# Side-chain swaps in a minibinder against a HEAT repeat domain-containing protein

Target, a HEAT repeat domain-containing protein: MGKYLNKEQIFDAEGGEDLYANEEQLKARLDYFEKKIQAQTEDTPVEEQIKNLLEIGRIQVERYRGSDAWEKAFSAFDIARDNELWELAVEACDVMFLSEGPDALKALGHALWLGITFPIDPELTVAMLQHLVEESPKGAGTRAIAAATAYYITSMRCSAEDDLTFFASQMMASVADEHSHVTDQSMFDLWRKTLQLDKPEVFLKKLSGAVDQLVADDWWVDRGKIKAKLDAEGK

Starting minibinder: SDEEIEEALEELLELVEEIDDAEELLEALFEIAEVMKDNPKVHLVLLFVKALLMEGSPEERKEKVEIVLKYFREQR

Backbone model:
């Protein structure tokens, strides 16, 4: 319910003088997780190792230390990938995207592909699709495709009463209003039909094209090996 | 009023078939809107269609107008 889409809780309220308090809190958190990593052994669960790296990466994003954030998140991604911990791999891609480095969009492309391919937490996949909406120019068809995919994910993996389903519905409504001045349900239905956003086979193919453009043929996963393994499992 | 929406969309469909240039098409669309300025429903529909026509090939624009026109014909 808010693990990935909860707007950054500005619990510290980021008010005027909060800069100094926020920096001190961030440095204390950073020290804590750095010590946890120093205390790790070969017996430390791999998932815990990845999560500790990601916490450091997230702290470095908050500190505007994008290169440091990227380094930790990419290390976490490598470990997650090699252990087939795909939800954690997508979390790593999220931190890499938020680092705003030169390859941030490639990380988003990986997050989207993995989040659609594997049945990870649907909130995480919807969060990655929200990143794509925000990265796409206003009025662009890609914003509509991303929002339609997010709603589709909730329709397959969530109840109609889930807060995530409501969130995805609101994102679709916002994109429709922004794109075509849609203000009521009948016009919304017409908008979806006209743009083929009611046909998953169409908009998912367009999403795949957008993912390919983001990654620019620089894949960090062996998609052929993943597909072969999924086929062998009868998926 | 629904008849006026259909008339506006039918005129727009003819223009989409004749005009490939997006700027010229938009000017023609605004002329339709001016002729029907006393009908706010027509204006809302034309504004909606304007947004749909900003992207795509001439063939895609024709298809979009046809879908919208079919929708309003079926509302009768």
């Amino acid at each position: 319910m808010g693990k990935y889409l909860n707007k950054e809780q500005i619990f510290d309220a980021e008010g005027g003088e909060d800069l100094y308090a926020n920096e001190e809190q961030l440095k204390a958190r950073l020290d804590y997780f750095e010590k946890k990593i120093q205390a790790q052994t070969e017996d430390t669960p791999v998932e815990e190792q990845i999560k500790n790296l990601l916490e450091i990466g997230r702290i470095q994003v908050e500190r505007y230390r994008g290169s440091d954030a990227w380094e930790k998140a990419f290390s976490a991604f490598d470990i997650a990938r090699d252990n087939e911990l795909w939800e954690l791999a997508v979390e790593a891609c999220d931190v890499m995207f938020l680092s705003e480095g030169p390859d941030a969009l490639k990380a988003l492309g990986h997050a989207l592909w993995l989040g659609i391919t594997f049945p990870i937490d649907p909130e995480l996949t919807v969060a990655m699709l929200q990143h794509l909406v925000e990265e796409s120019p206003k009025g662009a068809g890609t914003r509509a495709i991303a929002a339609a995919t997010a709603y589709y994910i909730t329709s397959m993996r969530c109840s109609a009463e889930d807060d995530l389903t409501f969130f995805a519905s609101q994102m679709m409504a916002s994109v429709a209003d922004e794109h075509s001045h849609v203000t009521d349900q009948s016009m919304f239905d017409l908008w979806r039909k006209t743009l083929q956003l009611d046909k998953p086979e169409v908009f998912l193919k367009k999403l795949s094209g957008a993912v390919d453009q983001l990654v620019a043929d620089d894949w960090w996963v062996d998609r052929g090996k993943i597909k072969a393994k999924l086929d062998a499992e009868g998926k | 009023s629904d008849e006026e929406i259909e008339e506006a969309l039918e005129e727009l469909l003819e223009l989409v078939e004749e005009i490939d240039d997006a700027e010229e098409l938009l000017e023609a669309l605004f002329e339709i809107a001016e002729v029907m300025k006393d009908n706010p429903k027509v204006h809302l529909v034309l504004l909606f269609v304007k947004a749909l026509l900003m992207e795509g090939s001439p063939e895609e624009r024709k298809e979009k107008v046809e879908i919208v026109l079919k929708y309003f014909r079926e509302q009768r």

Every binding verdict here was calculated from a predicted structure, so neither structures nor outcomes were measured.

## I67T and F72K

In binder helix 4, Ile67 grazed target Leu190 and Thr194, while Phe72 grazed target Met187 and Leu190. Carrying I67T and F72K, the mutant was predicted to bind more weakly than the incumbent, the starting design. It had no reliable pose. Both swaps added polarity, which may have suited this largely nonpolar patch poorly.

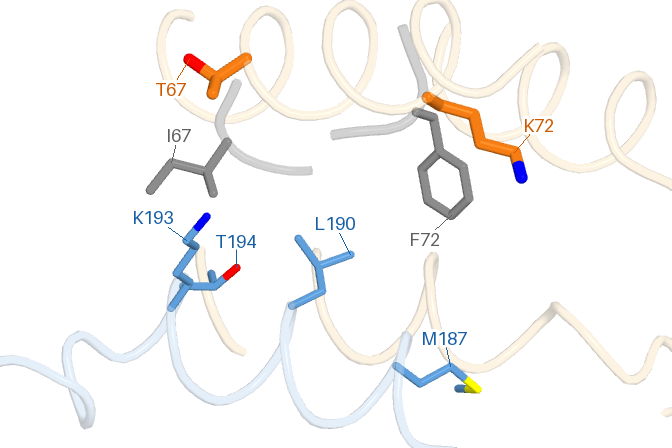
I67T and F72K, with old side chains gray, new ones orange, and target Met187, Leu190, Lys193 and Thr194 blue. These views use one predicted model apiece and draw its polar contacts as dashes; a bond that most other predictions lack is treated as absent in the text.

## K64Q and F72V

Binder Lys64, also in helix 4, rested against target Thr194, and binder Phe72 lay at the edge of target Met187 and Leu190. When K64Q and F72V were introduced, the computed verdict was impaired binding. The mutant could not be placed with confidence. The shorter side chains or the lost charge might have been responsible.

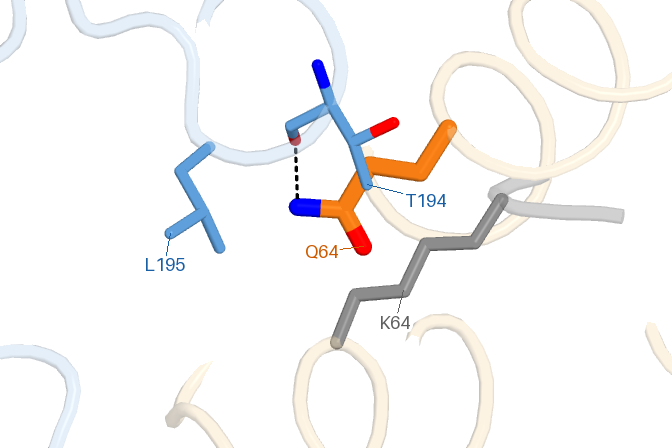
K64Q beside target Thr194 and Leu195.

## F48M and L52M

In binder helix 3, Phe48 nestled among target Ser180, Val182, Met187, Leu190 and Trp191, while Leu52 met target Thr194 and Leu195. The modelled effect of F48M and L52M, judged against the incumbent, was a reduction in binding. No dependable complex emerged. Methionine is nonpolar but flexible, so this surface may need shape as well as hydrophobicity.

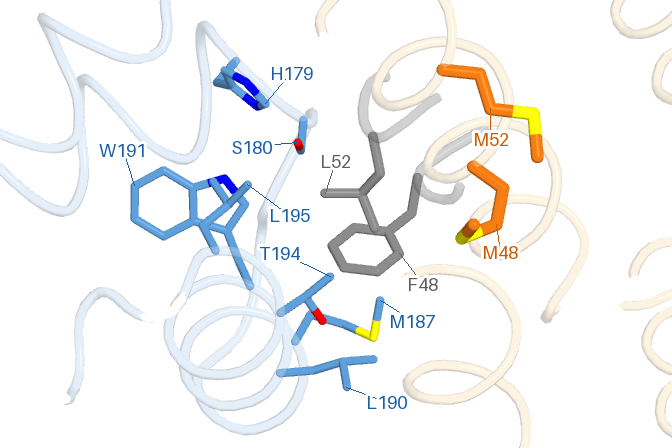
F48M and L52M, overlaid on the incumbent's pose, with target Ser180, Met187, Leu190, Trp191, Thr194 and Leu195.

## E55L and Y71N

Glu55, in a binder loop, brushed the target loop from Gly139 to Gly141, and Tyr71 in binder helix 4 leaned on target Leu190. The expected effect of E55L and Y71N on affinity was detrimental. The binding geometry became uncertain. Losing either the carboxylate or the aromatic ring could have mattered.

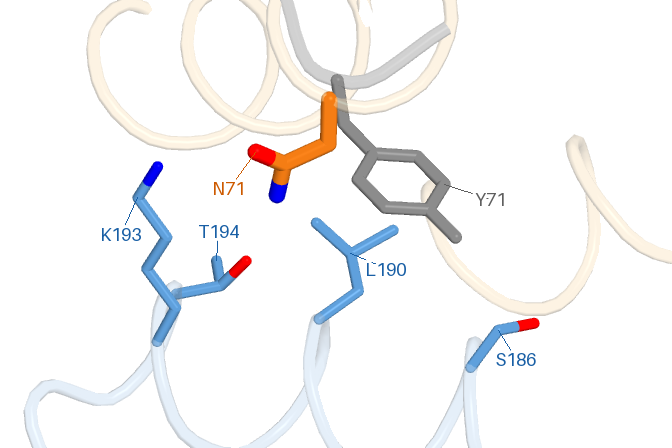
Y71N, overlaid on the incumbent's pose, with target Ser186, Leu190, Lys193 and Thr194.

## L52K

Binder Leu52, which lay against target Thr194 and Leu195, was next changed alone. Our model estimated that L52K diminished binding. It found no convincing placement, plausibly because a charged amine is costly to bury against nonpolar side chains.

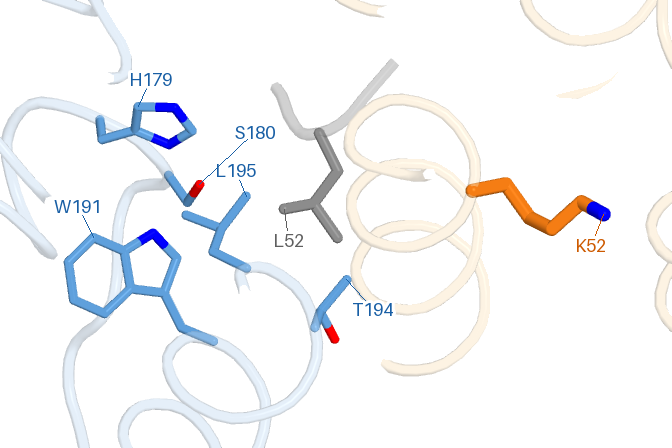
L52K, overlaid on the incumbent's pose, near target Trp191, Thr194 and Leu195.

## L52R and Y71H

Binder Leu52 and Tyr71 together covered Leu190, Thr194 and Leu195 on a target helix. Our model suggested that L52R and Y71H hindered recognition of the target. The pose was unresolved. Arginine probably shared lysine's difficulty at position 52, although the smaller, more polar histidine may have contributed.

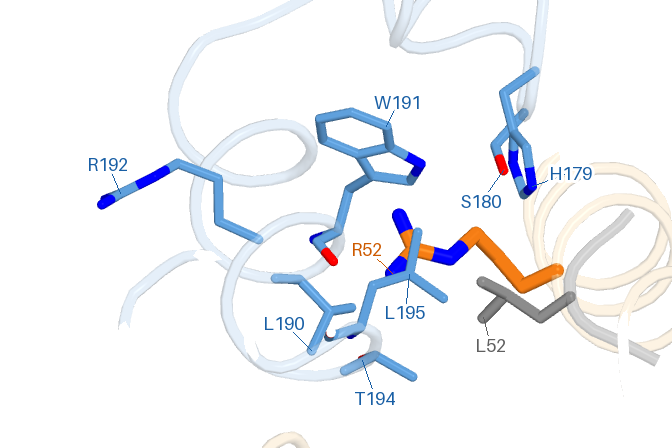
L52R, overlaid on the incumbent's pose, near target Leu190, Trp191, Thr194 and Leu195.

## F72S

Binder Phe72 made only glancing contact with target Met187 and Leu190. Carrying F72S, the mutant was predicted to be a weaker binder than the incumbent. Its position on the target was unclear. Such light contacts hardly explained the loss, but the lysine and valine mutants were also consistent with a role for the ring, at the interface or within the binder's fold.

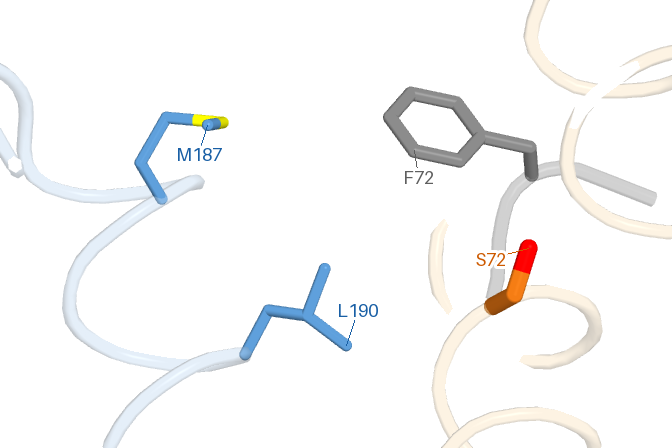
F72S beside target Met187 and Leu190.

## A51G

Ala51, in binder helix 3, pressed against target His179 and Ser180. When A51G was introduced, the computed verdict for binding was a large improvement, and this mutant became the incumbent.

Binder Gly51 only skimmed those two residues, but contacts appeared elsewhere. The backbone of binder Phe48 formed a hydrogen bond to target Ser180, and binder Phe72 settled onto target Met187. Glycine usually costs a helix some stability, yet here removing a methyl group apparently let the binder seat more closely.

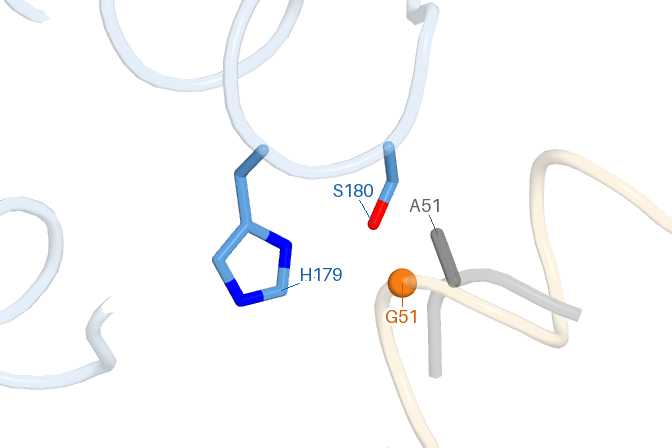
A51G beside target His179 and Ser180.

## I67L

With A51G carried forward, Ile67 in binder helix 4 sat against target Thr194. Judged against this incumbent, the predicted effect of I67L was reduced binding. Binder Leu67 still met the same threonine, so the contacts did not explain the result. Isoleucine, which branches nearer the backbone, may simply have fitted better.

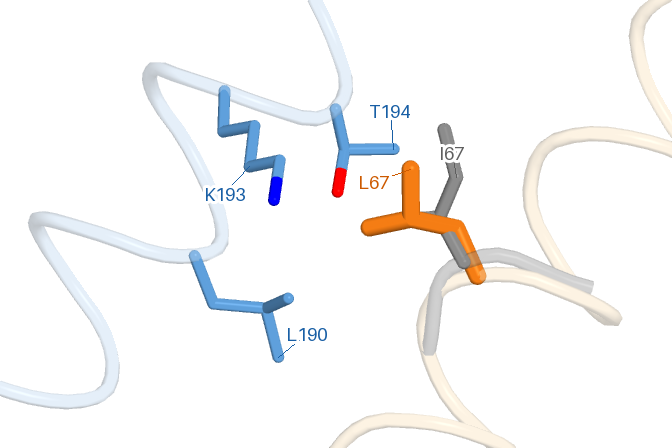
I67L with target Leu190, Lys193 and Thr194.

## L47N and E55A

Leu47, in binder helix 3, rested on target His181. Binder Glu55 now lay against target Ala140 and hydrogen-bonded to the backbone of target Gly141. The expected effect of L47N and E55A on affinity was strongly detrimental. No trustworthy pose remained. Alanine cannot make a side-chain hydrogen bond, which offered a plausible cause, though neither swap was tested alone.

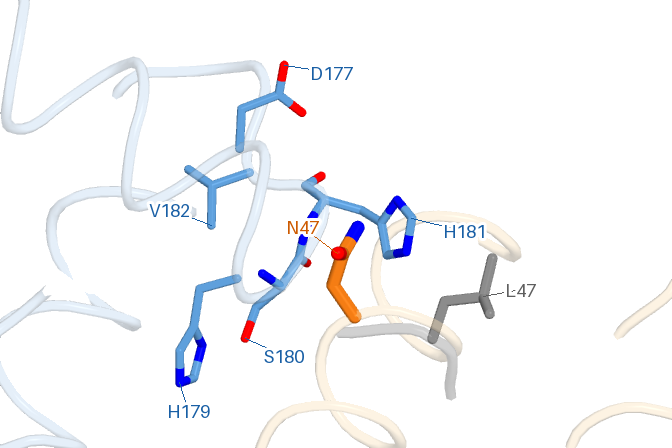
L47N, overlaid on the incumbent's pose, near target Ser180, His181 and Val182.

## F48W

Binder Phe48 occupied the cluster of target Ser180, Val182, Met187, Leu190 and Trp191, with its backbone hydrogen-bonded to the serine. Our model estimated that F48W greatly diminished binding. The mutant could not be positioned reliably. The larger indole probably overfilled a space suited to a phenyl ring.

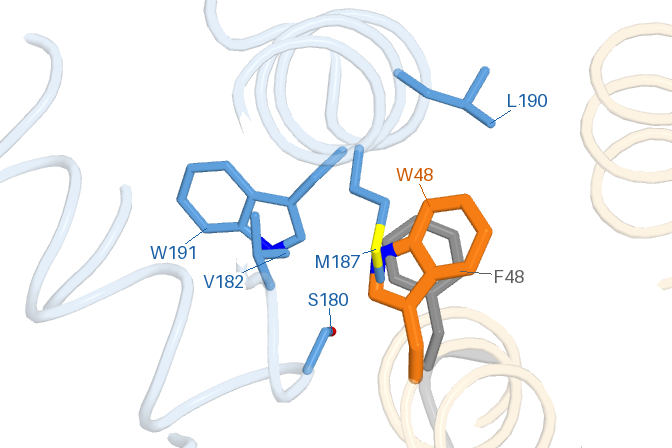
F48W among target Ser180, Val182, Met187, Leu190 and Trp191.

## L52A and K64R

Binder Leu52 and Lys64 both touched target Thr194, and the leucine also reached target Leu195. Our model suggested that L52A and K64R severely hindered recognition of the target. The arrangement of the complex was left in doubt. Alanine likely gave up nonpolar packing, in line with the other replacements at position 52, but the bulkier arginine could also have interfered.

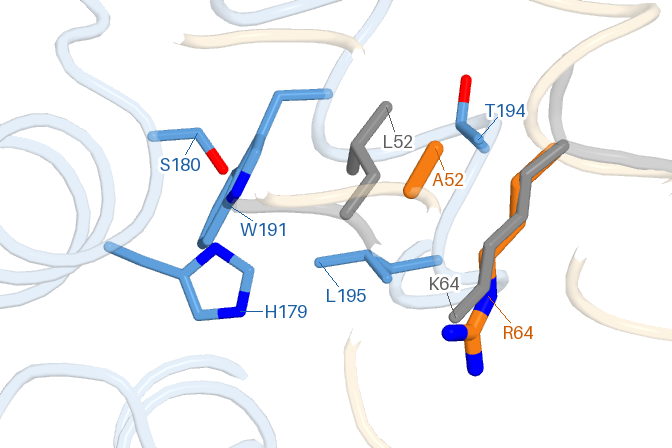
L52A and K64R, overlaid on the incumbent's pose, near target Trp191, Thr194 and Leu195.

## L47Y and G51L

One turn apart in binder helix 3, Leu47 contacted target His181 and Gly51 lightly touched target His179 and Ser180. Carrying L47Y and G51L, the mutant was predicted to bind far more weakly than the incumbent. No clear binding mode emerged. Leucine plausibly crowded a spot where even alanine seemed too large, though tyrosine's share was unknown.

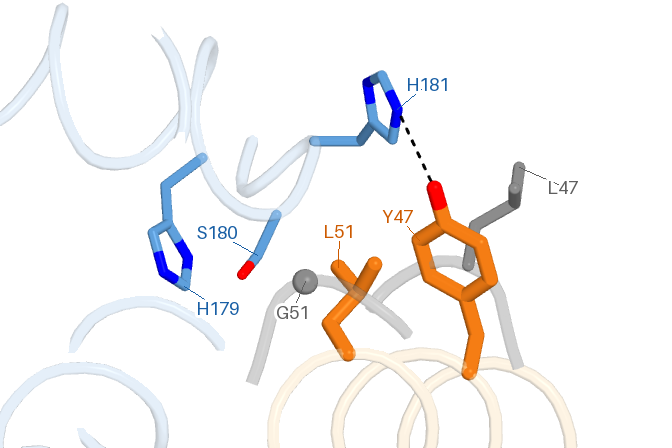
L47Y and G51L beside target His179, Ser180 and His181.

## G51Y

Binder Gly51, just within reach of target His179 and Ser180, was then swapped alone. With G51Y introduced, the computed verdict for binding was severe impairment. The mutant lacked a credible pose. Together with the alanine and leucine results, this suggested that close approach left little room for a side chain.

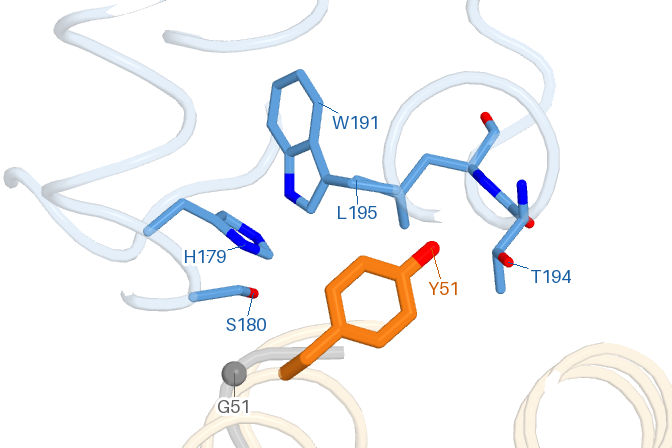
G51Y, overlaid on the incumbent's pose, near target His179, Ser180 and Trp191.

## L47Q and M54R

Binder Leu47 lay against target His181, whereas binder Met54 had no consistent contact with the target. The modelled effect of L47Q and M54R on binding was an improvement, and this mutant became the incumbent.

Binder Gln47 grazed target Ser180 and His181, and binder Arg54 brushed target Gly139 and His179. Long polar side chains may have suited this polar rim, but such faint contacts did not establish a cause, and neither swap could be credited separately.

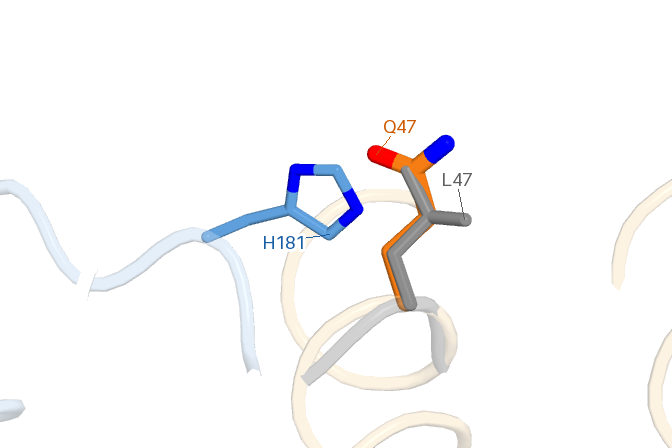
L47Q beside target His181.

## The design carrying L47Q, A51G and M54R

The best design overall had a confidently modelled interface and was predicted to bind far better than the start.

Its sequence: SDEEIEEALEELLELVEEIDDAEELLEALFEIAEVMKDNPKVHLVLQFVKGLLREGSPEERKEKVEIVLKYFREQR

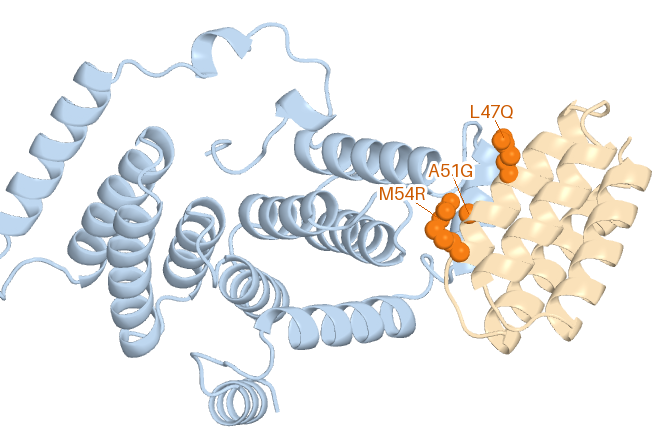
The whole complex, with the target pale blue, the binder pale orange, and L47Q, A51G and M54R as orange spheres.

## What this target wants from a binder

The predictions favored a closely fitted nonpolar core, with binder Phe48 among target Val182, Met187, Leu190 and Trp191, and binder Leu52 against target Thr194 and Leu195. Binder helix 4 completed the surface, placing its Lys64 and Ile67 on target Thr194, its Val68 and Tyr71 on target Leu190, and its Phe72 on target Met187.

They also favored glycine at binder position 51, which apparently allowed the hydrogen bond to target Ser180. At the rim, the best design kept binder Glu55 hydrogen-bonded to target Gly141 and carried its own Gln47 and Arg54 as a pair.

Among single swaps in the binder, the predictions argued against bulk at 51, tryptophan at 48, lysine at 52, leucine at 67 and serine at 72. Paired swaps suggested, less certainly, that shortening Leu52 or replacing Glu55 or Tyr71 was also best avoided.